# Designing a minibinder against cytochrome c4

The target is cytochrome c4 from Cellvibrionales.

Target sequence: MKTLTLSTLAAIGALLASSFSFADNHKLDQLLTSCAACHGGAGVSANPLWPNLAGQNDRYLADQLRAYRSGERINALMSGQAKNLSDGEIDALAAHYSQLPPAAAAGGELNEAGAHVRGRCISCHGIEGKPVNAEWPILAGQNAAYLKQQLMAFKSGERQGSLMNVVAAELTDSQIANVAEYFSQQQP

Starting binder: DIQSIIDFIAKNPSFSRKILMMKLRQYAKDNPDAKEDMEDALDMFGEIDDEEFVAFAEEVLKNQ

Folding the sequences together gives this model.
């Protein structure tokens, strides 16, 4: 059991105060209602082009909200939703969704063609699409149409992701569709 | 308002702890000189229960 230094305690106090400055104005509830209109109250999106957020890595969620806010990542809907979020609000939203039970894996027969493509993915995202690095997204159980759309966006350069742009450029459109379905079928 | 923050943390201890731990990890990344101290704090927050966390947070906030 280690004793925390005085400077560490001061830093913790400052982080607590700044992170929860919204606590007394119901702002988080309003933000969650707005997010739920598209992503569902449980973080599971009924529209397959919109991502499930439930159970996603918190670091990834926060980084993507910051990327939408800054214009590094662009989407007509999400860029508008993110543009006025504070860092505290971003972290609260990421913490909220990452703690929700993940969406069920997609049903149907396993996409074996997609399984054969996965070797390009698993060194970072894990063999089942569940990476240990919280900066990288969980792919398991994500909407297949969303995954396909994002891989196509990386391939075209519309979405910037450095290494993901290289990976996606090496895939055919058929391989992209198949591997997106494969990961949607993995248990999150 | 510090008391409003304390009340929120007491009502939502697991949520509040997760937010703090996310912030500490980022702080450690941004401040390499403080990294070891922040990791010690993260270890402590991983070991204590919700009631201990709330009591800790209240004490730290009241002594700001």
């Amino acid at each position: 059991m280690k004793t925390l230094t005085l400077s560490t305690l001061a830093a913790i106090g400052a982080l607590l105060a700044s992170s929860f400055s919204f606590a007394d104005n119901h702002k988080l509830d309003q933000l969650l209602t707005s997010c739920a209109a598209c992503h569902g109250g449980a973080g599971v999106s009924a529209n397959p082009l919109w991502p499930n957020l439930a159970g996603q890595n918190d670091r990834y969620l926060a980084d993507q909200l910051r990327a939408y806010r800054s214009g590094e990542r662009i989407n007509a809907l999400m860029s508008g939703q993110a543009k006025n979020l504070s860092d505290g609000e971003i972290d609260a939203l990421a913490a909220h969704y990452s703690q929700l039970p993940p969406a069920a894996a997609a049903g149907g027969e396993l996409n074996e063609a997609g399984a054969h493509v996965r070797g390009r993915c698993i060194s970072c995202h894990g063999i089942e699409g569940k990476p240990v690095n919280a900066e990288w997204p969980i792919l398991a159980g994500q909407n297949a149409a969303y995954l396909k759309q994002q891989l196509m966006a990386f391939k075209s350069g519309e979405r910037q992701g450095s290494l993901m742009n290289v990976v996606a450029a090496e895939l055919t459109d058929s391989q992209i569709a198949n591997v997106a379905e494969y990961f949607s079928q993995q248990q999150p | 308002d510090i008391q409003s923050i304390i009340d929120f943390i007491a009502k939502n201890p697991s949520f509040s702890r997760k937010i703090l731990m996310m912030k500490l990890r980022q702080y450690a990344k941004d401040n390499p000189d403080a990294k070891e101290d922040m990791e010690d704090a993260l270890d402590m927050f991983g070991e204590i229960d919700d009631e201990e966390f709330v009591a800790f947070a209240e004490e730290v906030l009241k002594n700001q």

All structures and effects described here come from a structural model and are plausible predictions that no experiment has checked.

## Design 1: Leu20Val/Leu24Met/Tyr27Phe

Q: The starting binder has no reliable placement on the target, so its contacts are unknown. What do these conservative replacements in its second helix do?

A: Predicted binding is essentially unchanged. The placement stays uncertain, and the starting sequence remains the parent.

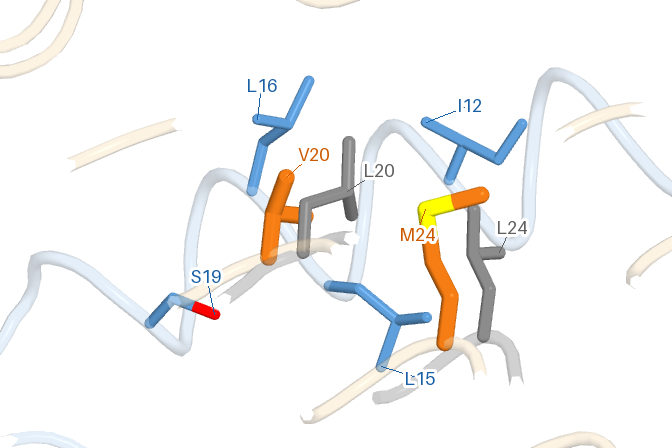
Leu20Val and Leu24Met near target Ile12, Leu15, Leu16 and Ser19, with old side chains gray, new ones orange and target residues blue. In every panel, a dashed line is a polar contact in that particular model; the text goes by what most predictions agree on, which may be fewer bonds.

## Design 2: Ser14Thr/Phe15Tyr/Val60Ile

Q: Still without known contacts, what follows from slightly enlarging two side chains in the binder's second helix and one in its fourth?

A: Predicted binding is greatly improved, and this becomes the parent. Tyr15 lies against target Phe20, Ala92, Ala95 and His96, Ile60 meets target Leu9, and Thr14 grazes target Gln99. Fuller packing may settle the binder, but no single replacement can be credited.

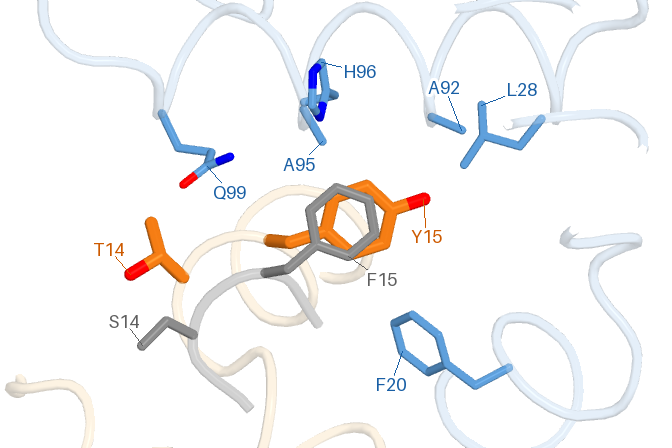
Phe15Tyr and Ser14Thr with target Phe20, Leu28, Ala92, Ala95, His96 and Gln99.

## Design 3: Phe8Tyr/Met22Ser/Ile60Val

Q: Binder Phe8 touches target Phe20, Met22 covers target Asp58, Asp91, Ala94 and Ala95, and Ile60 meets target Leu9. How does replacing them turn out?

A: Predicted binding is sharply reduced, and the placement becomes unreliable. Shortening Met22 and Ile60 plausibly removes useful packing. The parent stays.

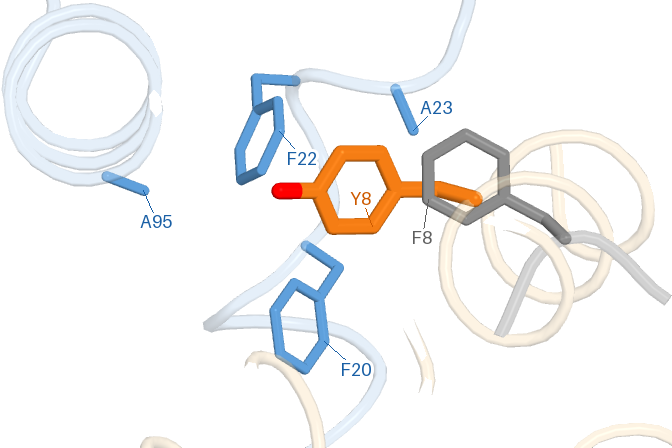
Phe8Tyr with target Phe20, Phe22, Ala23 and Ala95.

## Design 4: Lys18Tyr/Ile19Arg/Arg25Val

Q: Binder Lys18 forms a salt bridge with target Asp58 and touches Ala95, Ser98 and Gln99. Ile19 contacts target Phe20, Asp91, Ala92 and Ala95, while Arg25 sits against the like-charged target Arg59. What does rearranging these charges do?

A: The design is dropped, with predicted binding much reduced and no dependable pose. Losing the salt bridge and putting a charge beside target Phe20 may outweigh any relief from repulsion.

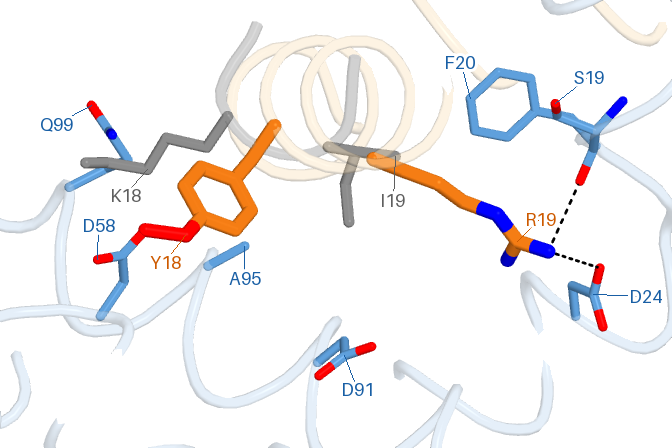
Ile19Arg and Lys18Tyr with target Ser19, Phe20, Asp24, Asp58, Asp91, Ala95 and Gln99.

## Design 5: Ser16Ala/Arg17Lys/Ile19Leu

Q: Binder Ser16 and Ile19 both touch target Phe20, while Arg17 has no lasting contact. What comes of these modest replacements?

A: Predicted binding is improved, making this the parent. Ala16 and Leu19 still touch target Phe20, though Leu19 lets go of Ala92. Lys17 stays free, and binder Tyr15 gains target Gln99. Alanine and leucine both favor helices, which may help alongside a less polar surface facing the target's ring.

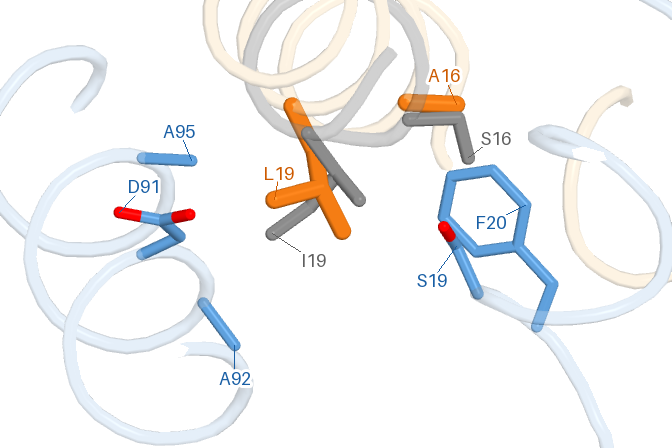
Ile19Leu and Ser16Ala with target Ser19, Phe20, Asp91, Ala92 and Ala95.

## Design 6: Ala16Val/Leu20Arg

Q: Binder Ala16 adjoins target Phe20, and Leu20 rests on target Ile12, Leu15 and Leu16. What happens with larger residues at both positions?

A: Predicted binding is greatly reduced, with no trustworthy placement. Arginine probably suits that oily patch poorly, and branched valine may crowd the ring. The parent is kept.

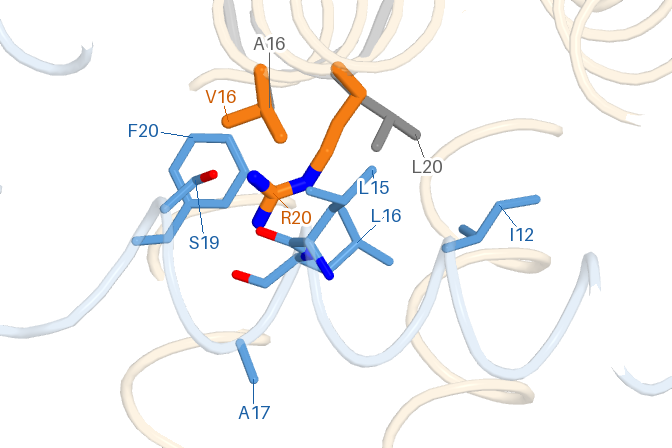
Leu20Arg and Ala16Val, laid onto the parent's pose, with target Ile12, Leu15, Leu16, Ala17, Ser19 and Phe20.

## Design 7: Tyr15Leu/Leu20Asn

Q: Binder Tyr15 now spans target Phe20, Leu28, Ala92, Ala95, His96 and Gln99, and Leu20 covers the Ile12 patch. How do leucine and asparagine compare?

A: This pair leaves predicted binding much reduced and is discarded. Binder Leu15 reaches only target Ala95 and His96, and Asn20 only target Leu16. New contacts from binder Phe8 and Lys18 apparently cannot offset the lost hydrophobic coverage.

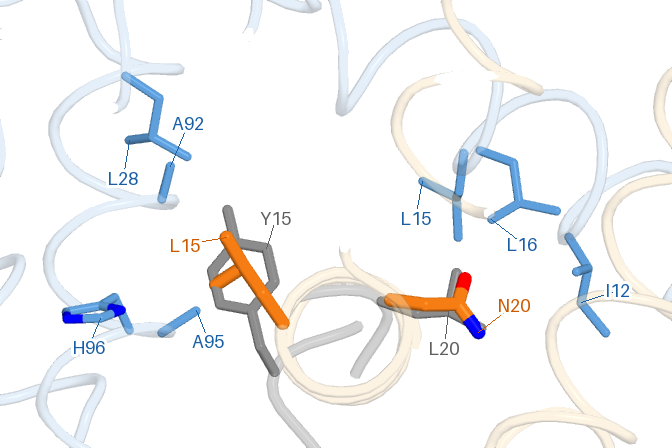
Tyr15Leu and Leu20Asn with target Ile12, Leu15, Leu16, Leu28, Ala92, Ala95 and His96.

## Design 8: Tyr15Val/Leu19Gln/Lys23Asn

Q: Binder Tyr15 and Leu19 share target Phe20 and Ala95, while Lys23 touches target Leu15 and pairs with Asp91. What is the effect of replacing them together?

A: Predicted binding is steeply reduced, so the parent stands. The model cannot settle on a pose, perhaps because a ring, a hydrophobic side chain and a salt bridge all disappear at once.

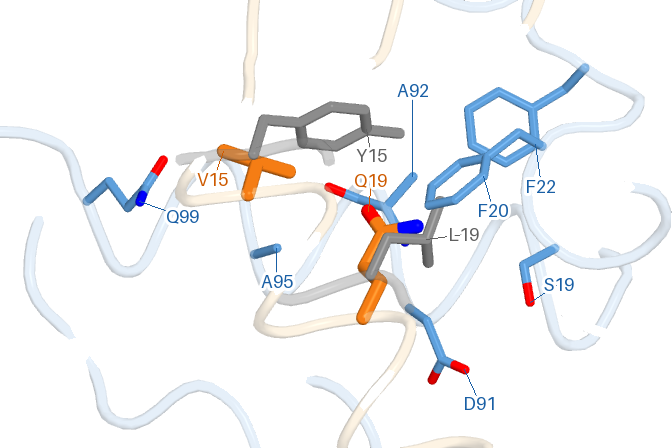
Leu19Gln and Tyr15Val with target Ser19, Phe20, Phe22, Asp91, Ala92, Ala95 and Gln99.

## Design 9: Tyr15Gln/Met38Phe

Q: Binder Tyr15 reaches from target Phe20 to His96, and Met38, in the third helix, touches target Thr8. What results from a polar residue at one and a ring at the other?

A: Predicted binding is strongly reduced, and neither replacement is kept. Gln15 hydrogen-bonds to target His96 but misses Phe20, Leu28 and Ala92. Phe38 adds target Ala11, while binder Leu20 loses target Ile12 and Leu15. The hydrogen bond seems a poor trade for that packing.

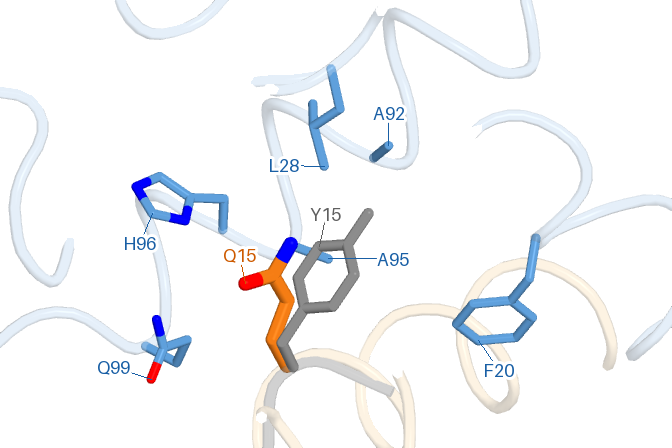
Tyr15Gln with target Phe20, Leu28, Ala92, Ala95, His96 and Gln99.

## Design 10: Ala16Ile/Leu24Phe

Q: Binder Ala16 touches target Phe20, and Leu24 touches target Leu15. What does extra hydrophobic bulk do here?

A: Predicted binding is greatly reduced, and the parent remains. Phe24 gains target Ile12, but binder positions 15, 16 and 19 all lose target Phe20. Together with Design 6, this suggests little room at position 16, though neither design tests it alone.

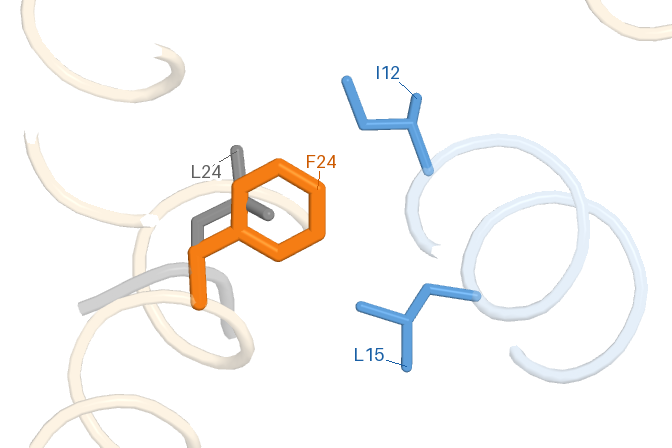
Leu24Phe with target Ile12 and Leu15.

## Design 11: Tyr15Leu/Leu20Val/Ala41Lys

Q: Binder Tyr15 and Leu20 cover the target's Phe20 and Ile12 patches, and Ala41 touches target Leu4. What if the first two shrink and the third gains a charge?

A: With predicted binding sharply reduced, the design is set aside. No reliable pose emerges. The smaller residues may underfill their sites, and lysine is an awkward neighbor for target Leu4.

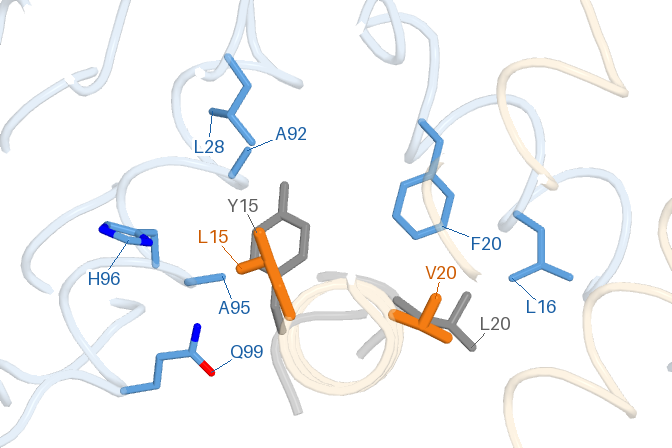
Tyr15Leu and Leu20Val with target Leu16, Phe20, Leu28, Ala92, Ala95, His96 and Gln99.

## Design 12: Tyr15Met/Met22Asn/Asp40Met

Q: Binder Tyr15 and Met22 flank target Ala95, and Asp40 forms a salt bridge with target Lys2. How does this combination fare?

A: Predicted binding is much reduced, leaving the parent in place. Met15 keeps only target Ala95 and His96. Asn22 hydrogen-bonds to target Asp58 but gives up Asp91, Ala94 and Ala95, and Met40 touches target Lys2 and Leu4 without the charge pairing. Lost packing again seems a likely cost.

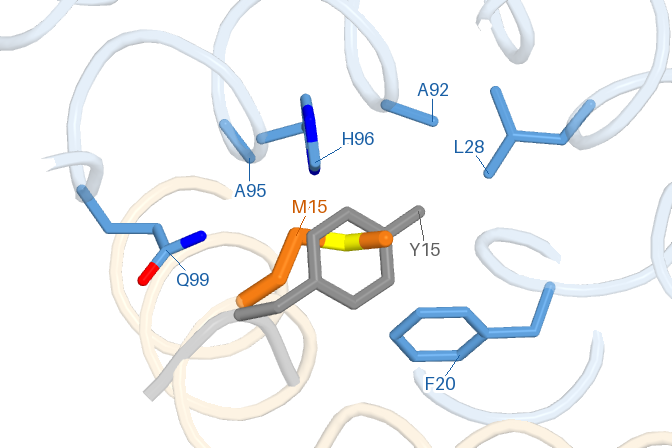
Tyr15Met with target Phe20, Leu28, Ala92, Ala95, His96 and Gln99.

## Design 13: Thr14Lys/Lys23Arg

Q: Binder Thr14 touches target Gln99, and Lys23 contacts target Leu15 and pairs with Asp91. What do longer, positive side chains do?

A: Predicted binding is improved, and both replacements enter the new parent. Lys14 still touches target Gln99. Arg23 keeps the lysine's contacts and adds a hydrogen bond to target Ser19. That bond may contribute, as may lysine's greater preference for helices over threonine's.

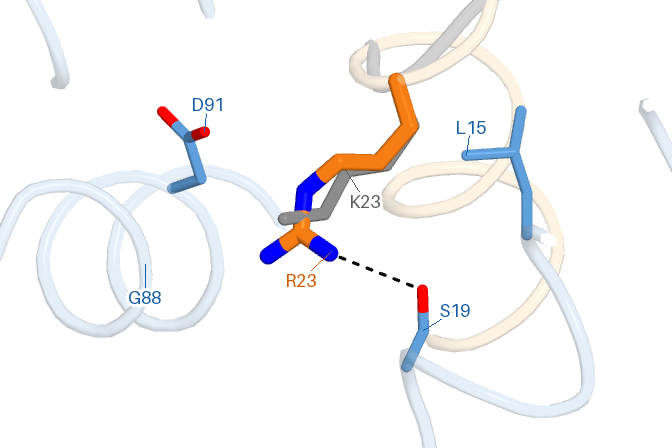
Lys23Arg with target Leu15, Ser19, Gly88 and Asp91.

## Design 14: Lys11Ser/Arg23Lys/Ala34Ser

Q: Binder Arg23 links target Leu15, Ser19 and Asp91, whereas Lys11 and Ala34 make no persistent contacts. What happens when lysine returns alongside two serines?

A: Predicted binding is about unchanged, and the parent is retained. Lys23 touches only target Leu15, and the serines stay clear of the target. Arginine's polar contacts therefore seem dispensable here.

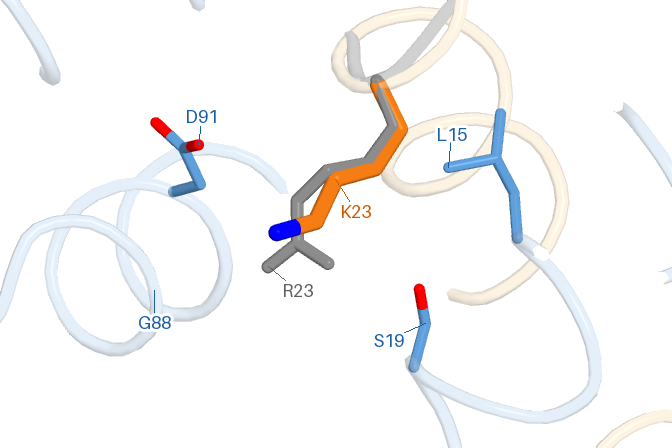
Arg23Lys with target Leu15, Ser19, Gly88 and Asp91.

## Design 15: Leu20Arg/Asp37Glu/Asp40Met

Q: Binder Leu20 sits on the target's Ile12 patch, Asp37 brushes target Thr5, Ser7 and Thr8, and Asp40 pairs with target Lys2. What do these replacements bring?

A: Predicted binding is heavily reduced, and none is carried forward. As in Design 6, the placement is unreliable with arginine facing the hydrophobic patch, although the missing salt bridge could also matter.

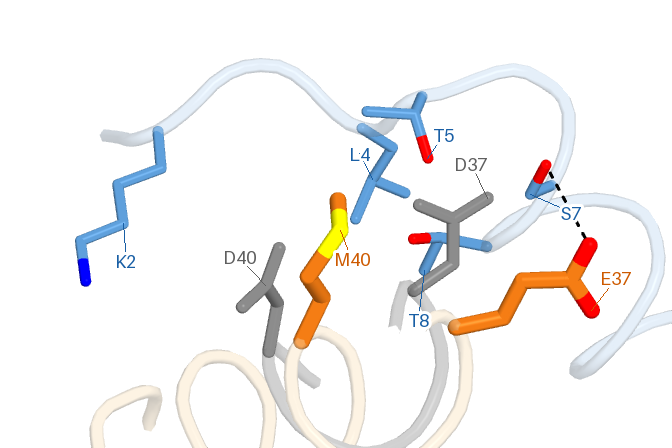
Asp37Glu and Asp40Met with target Lys2, Leu4, Thr5, Ser7 and Thr8.

## Design 16: Phe8Leu/Leu20Val/Arg23Tyr

Q: Binder Phe8 touches target Phe20 and Asn25, Leu20 spans target Ile12, Leu15 and Leu16, and Arg23 bonds to target Ser19 and Asp91. How do two smaller residues and a tyrosine perform?

A: The parent stays, as predicted binding is greatly reduced. Leu8 loses target Phe20, and Val20 keeps only target Leu16. Tyr23 touches target Leu15 and Asp91 without arginine's polar bonds. Given Design 14, thinner hydrophobic packing is the likelier cause.

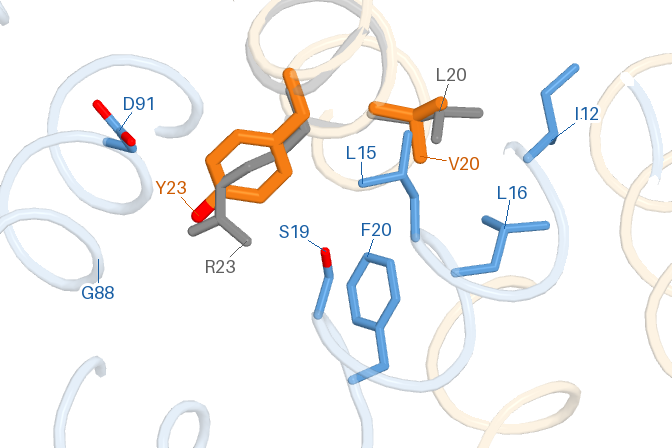
Arg23Tyr and Leu20Val with target Ile12, Leu15, Leu16, Ser19, Phe20, Gly88 and Asp91.

## Design 17: Phe8Tyr/Arg23Lys

Q: Binder Phe8 lies against target Phe20 and Asn25, and Arg23 against target Leu15, Ser19 and Asp91. What follows when each takes a close chemical relative?

A: Predicted binding is effectively unchanged, so the parent holds. Tyr8 preserves the ring's contacts, while Lys23 keeps only target Leu15. Tyrosine's apparent fit points to Met22Ser or Ile60Val as the trouble in Design 3.

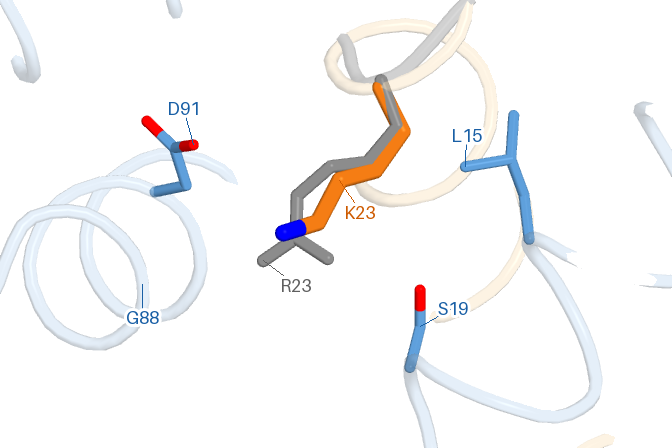
Arg23Lys with target Leu15, Ser19, Gly88 and Asp91.

## What this target wants from a binder

Design 13 is the best overall, with a confidently modelled interface and predicted binding greatly improved over the start. It carries Ser14Lys/Phe15Tyr/Ser16Ala/Arg17Lys/Ile19Leu/Lys23Arg/Val60Ile.

Final binder: DIQSIIDFIAKNPKYAKKLLMMRLRQYAKDNPDAKEDMEDALDMFGEIDDEEFVAFAEEILKNQ

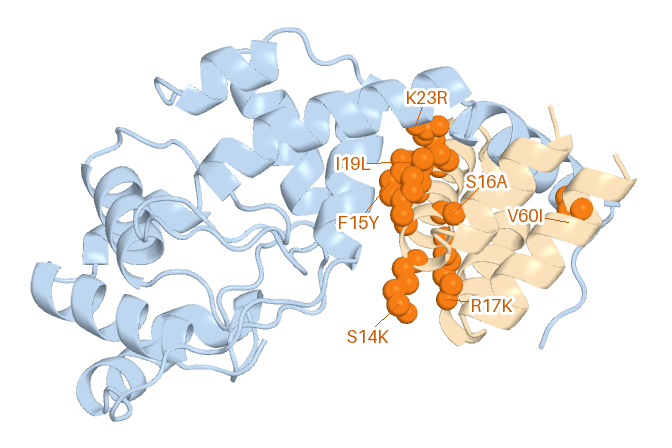
The whole final complex, with the target pale blue, the binder pale orange and side chains that differ from the start as orange spheres.

The predictions favor close hydrophobic packing, led by the binder's second helix, though the evidence comes from combined replacements. Around target Phe20, they favor tyrosine at binder position 15, reaching across to target His96, a small alanine at 16, leucine at 19 and an aromatic ring at 8. Binder Leu20 covers target Ile12, Leu15 and Leu16, Met22 covers target Ala94 and Ala95, and Ile60 meets target Leu9.

At the edges, the favored design places positive side chains near target Asp58 and Asp91, lysine at binder position 14, and aspartate at 40 opposite target Lys2. Either arginine or lysine serves at binder position 23.

The predictions argue against losing the ring at binder position 15, adding branched bulk at 16, putting polar or charged residues at 19, 20 or 22, and shortening Leu20. Where a new hydrogen bond comes at the expense of broad packing, the model prefers the packing.